Researcher: The target is a DUF1902 domain-containing protein from Cyanobacteriota: MESSVYQVDAFWDEEVAVWVATSDDVPGLATEADTIEALSQKLRDMVPELLLSNHLISADYTGAIAVQLTSHRQELIEVAS

The starting design is a 70-residue minibinder: MYKFKALIPRKGEISFLADTVSDVLRVAKKIKGEGAKILIAKNEEAEEVIKEILKEEKDFSKIELSAEER

Predicted starting complex, target first:
Amino acid sequence: MESSVYQVDAFWDEEVAVWVATSDDVPGLATEADTIEALSQKLRDMVPELLLSNHLISADYTGAIAVQLTSHRQELIEVAS
Amino acid sequence: MYKFKALIPRKGEISFLADTVSDVLRVAKKIKGEGAKILIAKNEEAEEVIKEILKEEKDFSKIELSAEER
């Protein structure tokens, strides 16, 4: 078994209201989504293709691909008076 | 889905997968700042966007069209 947990970071872009995915472990990933759930669904399709295209897994790989998705959002919360 | 490659200084040839034109443009701007000068379209959708980028970005000096893989 190979240790293959791929880290993906999602950052909230408040100007366009989407989660933007970035990753040093998954080269070439460029996607975004309105919700973390939608982003996770896109990653399900995109991560395997990128790992294959960038030669991080072989064409005959049959194991699972573990992805850790970490969301980052800073929020200013007003205290009512 | 847009498939393309770029040759990036210090990183080498990286394959990219972007799902919108905006993602392609954002990536192109980022890797231009990293010194990339070559974009290679890997499918017809990417070819159209990259041709448009090359019309506007003189810093990208070359496009190579390769046969679509898969």

Where do they meet?

Modeller: Every structure and binding effect here is computed, not measured. The binder's second strand pairs with the target's backbone at Gly28 and Ala30, resting Leu17 against a target helix. The binder's first helix lies near target Ala30 and Glu32.

Researcher: The first step is F16L+T20H. Binder Phe16, in the second strand, lies against target Gly28, and loop residue Thr20 grazes target Glu32. How does affinity change?

Modeller: It is predicted to fall, so the start remains the parent, the design we build on. Leu16 still meets target Gly28 and His20 packs against target Glu32, so the contacts don't explain the loss.

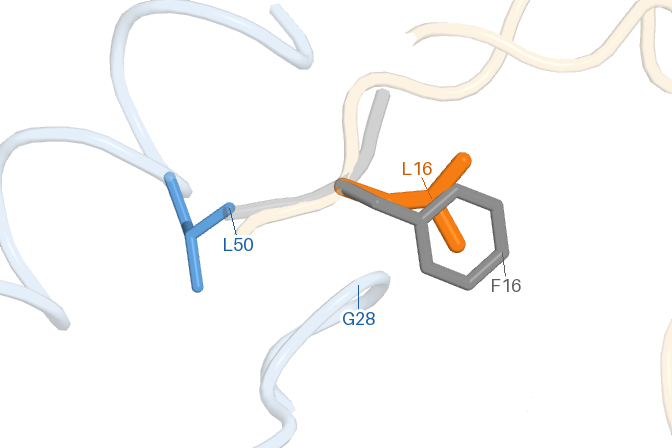
F16L beside target Gly28 and Leu50, with the old side chain gray, the new one orange and target residues blue. Throughout, dashed lines are the polar contacts of just the one model drawn; the text counts only contacts that most of the models share.

Researcher: In that strand, Ile14 touches target Pro27, while Ser15 touches target Ser53 and has a backbone hydrogen bond to Asn54. Is binding lower or higher after I14L+S15Q?

Modeller: Lower, by prediction. Leu14 touches target Pro27 and Asn54, and Gln15 keeps the hydrogen bond but leaves target Ser53, which may be the cost.

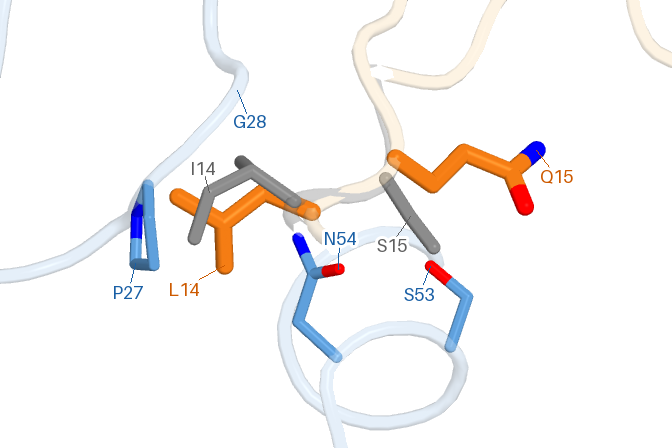
I14L+S15Q with target Pro27, Ser53 and Asn54.

Researcher: Binder Leu17 makes the strand pairing and packs against target Met46, Glu49 and Leu50. Helix residue Asp23 touches target Ala30, near the like-charged Glu32. Would L17W+D23H be preferred over the parent?

Modeller: No, the parent is predicted to bind better. The variant cannot be placed reliably; tryptophan may be too bulky beside the target helix.

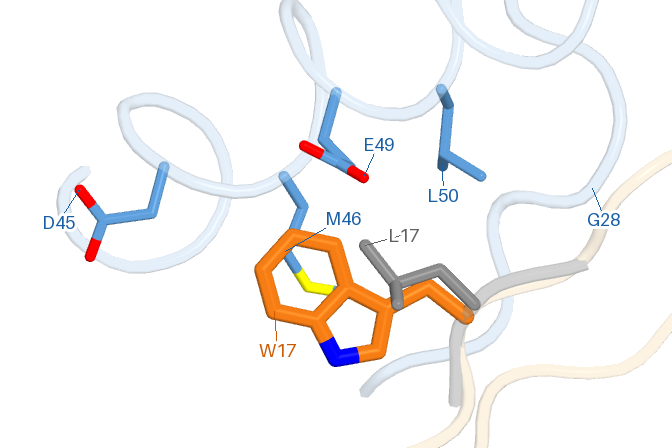
L17W with target Met46, Glu49 and Leu50.

Researcher: T20Y+D23R replaces the threonine and aspartate near target Glu32. Does it compromise binding?

Modeller: In the prediction, yes. Arginine ought to suit that acidic neighbour, but no dependable pose emerges to show what either mutation does.

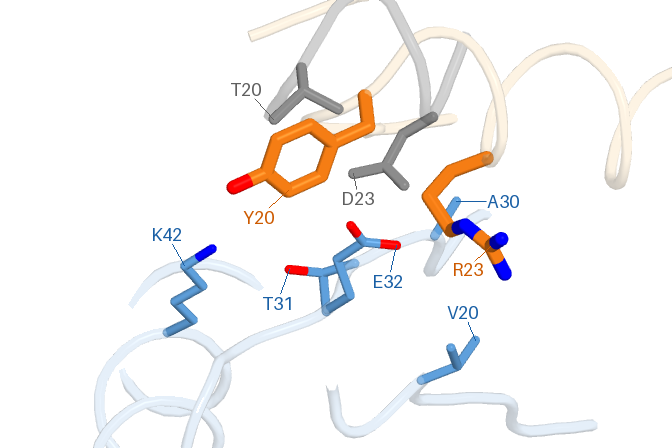
T20Y+D23R with target Ala30, Thr31 and Glu32.

Researcher: L17V+R26K shortens the strand's leucine and replaces a helix arginine that brushes target Val20 and Glu32. How would you categorise it?

Modeller: Affinity-reducing, as modelled, with the binder's placement uncertain. Valine may not reach the target helix, though its effect isn't isolated.

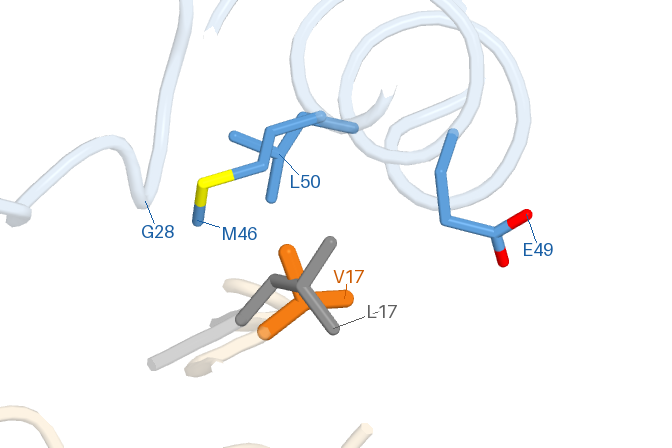
L17V with target Met46, Glu49 and Leu50.

Researcher: I14E+S15K puts charges where the binder's strand meets target Pro27, Ser53 and Asn54. Does it bind less well than the parent?

Modeller: Yes, it is expected to. The new contacts are unresolved, but glutamate is plausibly a poor partner for the nonpolar proline ring.

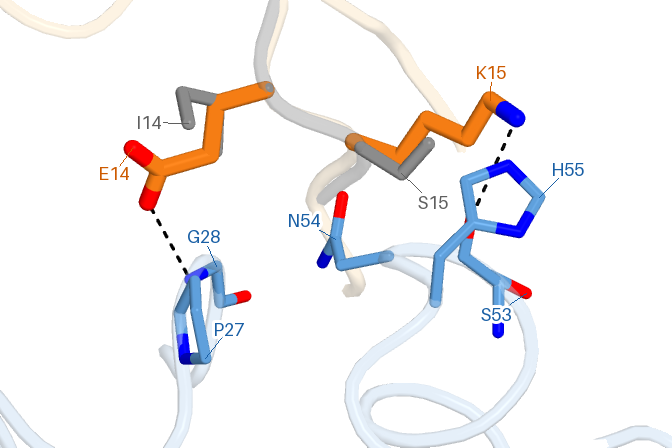
I14E+S15K with target Pro27, Ser53 and Asn54.

Researcher: F16N+R26N replaces the ring over target Gly28 and the arginine near target Val20 with small amides. What happens to affinity?

Modeller: Predicted affinity drops sharply, and no convincing complex forms. Glycine leaves backbone exposed for a ring to cover, which asparagine probably does poorly.

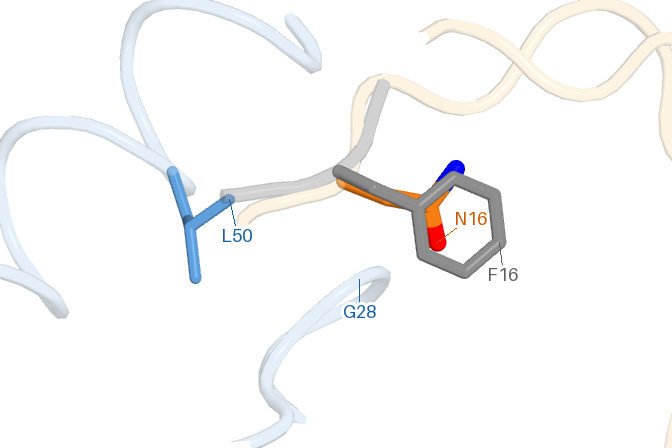
F16N with target Gly28 and Leu50.

Researcher: L17M+V27Y changes the leucine against the target helix and a binder helix valine that skims target Ala30. Is binding lower or higher?

Modeller: Essentially the same in the prediction, so the parent stays. Met17, flexible and nonpolar, keeps leucine's contacts. Tyr27 packs against target Gly28 and Ala30 and hydrogen-bonds to the Gly28 backbone, without a net gain.

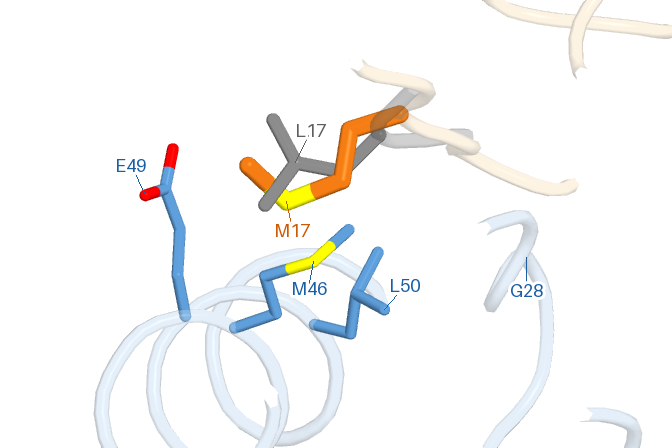
L17M with target Met46, Glu49 and Leu50.

Researcher: Binder Phe16 covers target Gly28, and loop residue Asp19 hydrogen-bonds to target Thr31 and forms a salt bridge with Lys42. Would F16E+D19Q be preferred?

Modeller: No, the parent is predicted to bind far better. The variant has no trustworthy pose. Putting charge against the glycine and removing the lysine's acidic partner could both hurt.

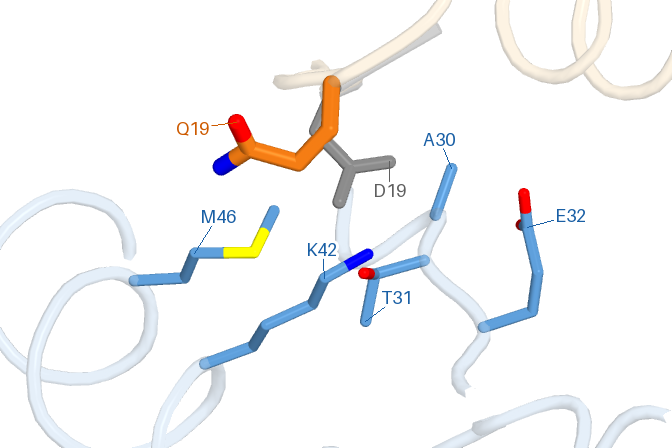
D19Q, laid onto the parent's pose, with target Thr31 and Lys42.

Researcher: S15T+L17Y enlarges the strand residues facing target Ser53 and Leu50. Does that compromise binding?

Modeller: Yes, severely, by prediction, and the docking becomes uncertain. As with tryptophan, an aromatic ring at binder position 17 may crowd the target helix.

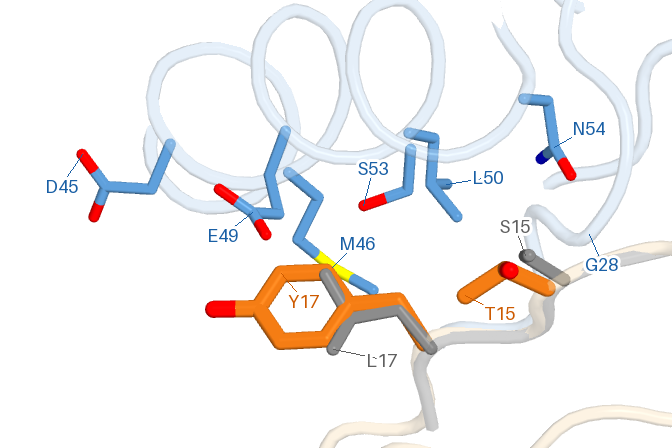
S15T+L17Y with target Met46, Leu50 and Ser53.

Researcher: Binder Lys3, in the first strand, forms a salt bridge with target Glu49, while helix residue Ser22 has no lasting contact. Categorise K3A+S22R.

Modeller: Affinity-enhancing, as computed, and it becomes the parent. Ala3 gives up the bridge, but Arg22 lies against target Val16 and pairs with Glu32. Binder Arg26 now bridges to target Asp13 and packs against Val20. Arginine's long stem and positive tip probably suit this patch of valines and acids.

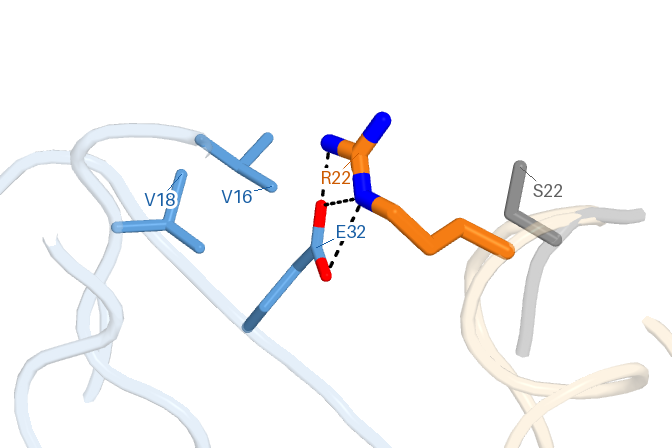
S22R with target Val16, Val18 and Glu32.

Researcher: S15T+R22P alters the serine at target Ser53 and that new arginine at target Val16 and Glu32. Does it bind less well?

Modeller: Much less well, the prediction says. Thr15 keeps serine's contacts, but Pro22 makes no steady ones, and binder Arg26 loses its bridge to target Asp13. Proline, which can also disturb a helix, is the likelier cause.

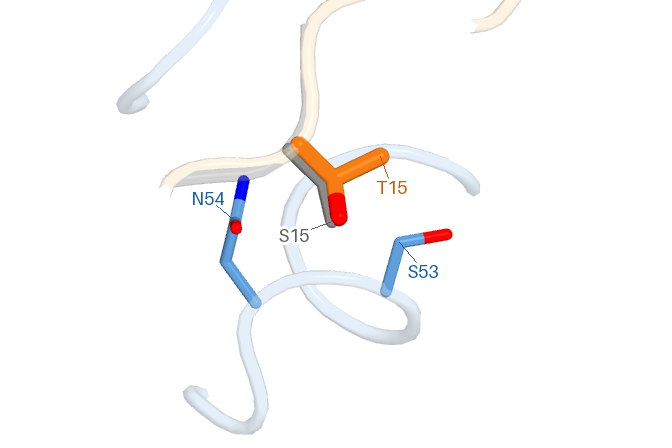
S15T with target Ser53 and Asn54.

Researcher: Binder Glu13, in the second strand, grazes target Asn54, and binder Arg26 engages target Asp13, Glu32 and Val20. How does E13D+R26K change affinity?

Modeller: It is expected to lower it. The binder's new Asp13 stays marginal, while Lys26 only brushes the target's Asp13. Binder Arg22 gains a bridge to that acid but leaves target Val16. Positive charge alone seems insufficient at position 26.

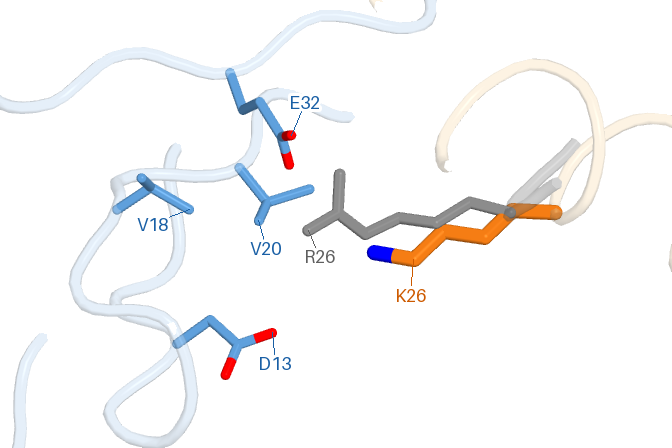
R26K with target Asp13, Val20 and Glu32.

Researcher: E13H+S15L changes the same glutamate and the serine touching target Ser53. Lower or higher?

Modeller: Predicted binding is lower. His13 hardly reaches target Asn54, and Leu15 keeps its backbone hydrogen bond but loses target Ser53, as glutamine did. Longer side chains seem to fit poorly here.

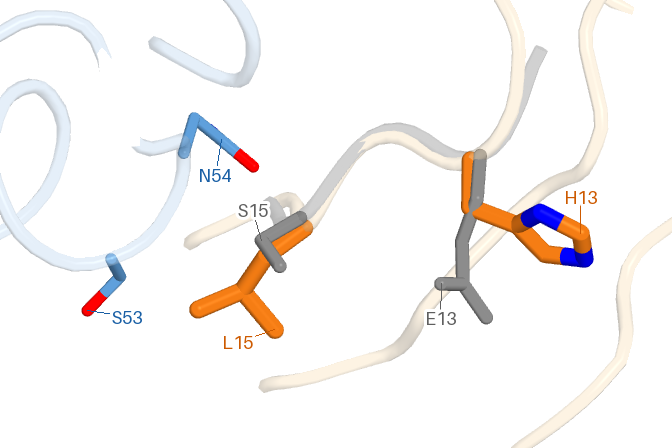
E13H+S15L with target Ser53 and Asn54.

Researcher: Binder Arg22 contacts target Val16 and Glu32, and binder Asp23 now lies against target Ala30, Thr31 and Glu32. Would R22L+D23R be preferred?

Modeller: No; neither is predicted to bind better, so the parent stays. Leu22 disengages, and binder Arg26 loses its hold on target Val20 and Glu32. Arg23 takes up both, including a salt bridge, which probably compensates.

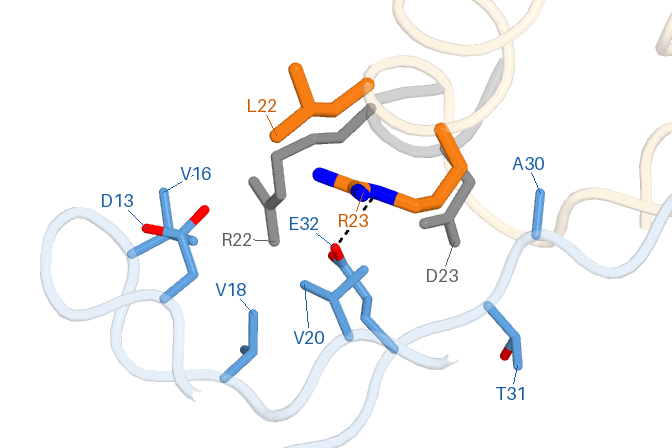
R22L+D23R with target Val16, Val20 and Glu32.

Researcher: R22F+D23T makes those same neighbours of target Glu32 neutral. Does it compromise binding?

Modeller: Yes, as modelled. Phe22 packs against target Val16 and Glu32, and Thr23 hydrogen-bonds to that glutamate. This may not repay losing arginine's salt bridge and binder Asp19's backbone bond to target Ala30.

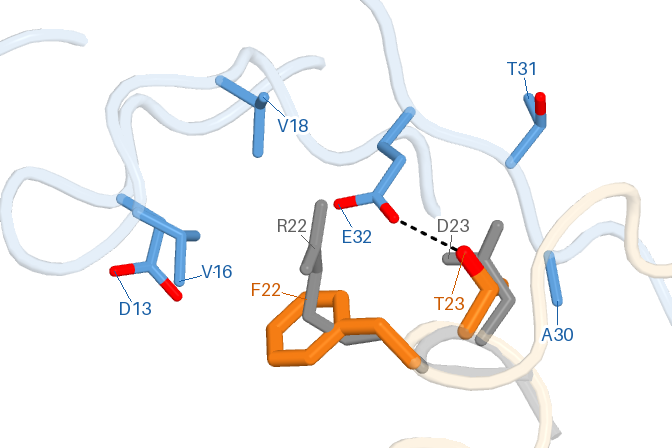
R22F+D23T with target Val16, Ala30 and Glu32.

Researcher: F16Y+K62G adds a hydroxyl to the ring over target Gly28 and replaces a loop lysine with no stable target contact. Which category?

Modeller: Predicted to be affinity-enhancing, so both mutations are kept. Tyr16 still covers the glycine, and Gly62 stays off the interface. Binder Thr20 settles against target Glu32, while binder Ile14 leaves target Pro27. These shifts don't clearly explain the gain or single out either mutation.

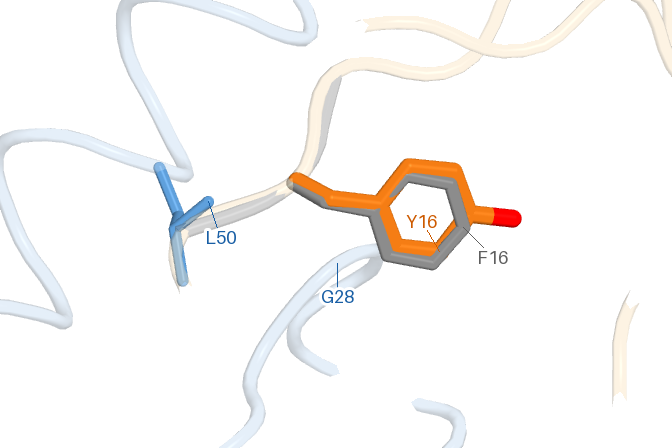
F16Y with target Gly28 and Leu50.

Researcher: Which design is best overall?

Modeller: The one carrying K3A+F16Y+S22R+K62G, with a confidently modelled interface and far better predicted binding than the start: MYAFKALIPRKGEISYLADTVRDVLRVAKKIKGEGAKILIAKNEEAEEVIKEILKEEKDFSGIELSAEER

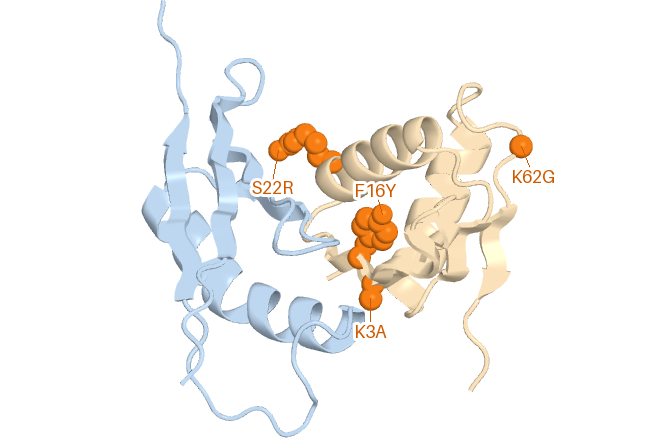
The final complex, with the target pale blue, the binder pale orange and side chains that differ from the start as orange spheres.

Researcher: What does this target want from a binder?

Modeller: The predictions favor backbone pairing with target Gly28 and Ala30 through binder positions 17 and 19. Along that stretch, they favor a small residue at 15 for target Ser53, an aromatic at 16 over target Gly28, leucine or methionine at 17 against the target helix, and aspartate at 19 for target Lys42. On the binder's helix, they favor arginines at 22 and 26 for target Asp13, Glu32, Val16 and Val20, with arginine at 23 a possible substitute for the one at 22.

They disfavor long side chains at binder position 15, asparagine or glutamate at 16, aromatics or valine at 17, proline at 22 and lysine at 26. Because the mutations came in pairs, each of these preferences is an inference.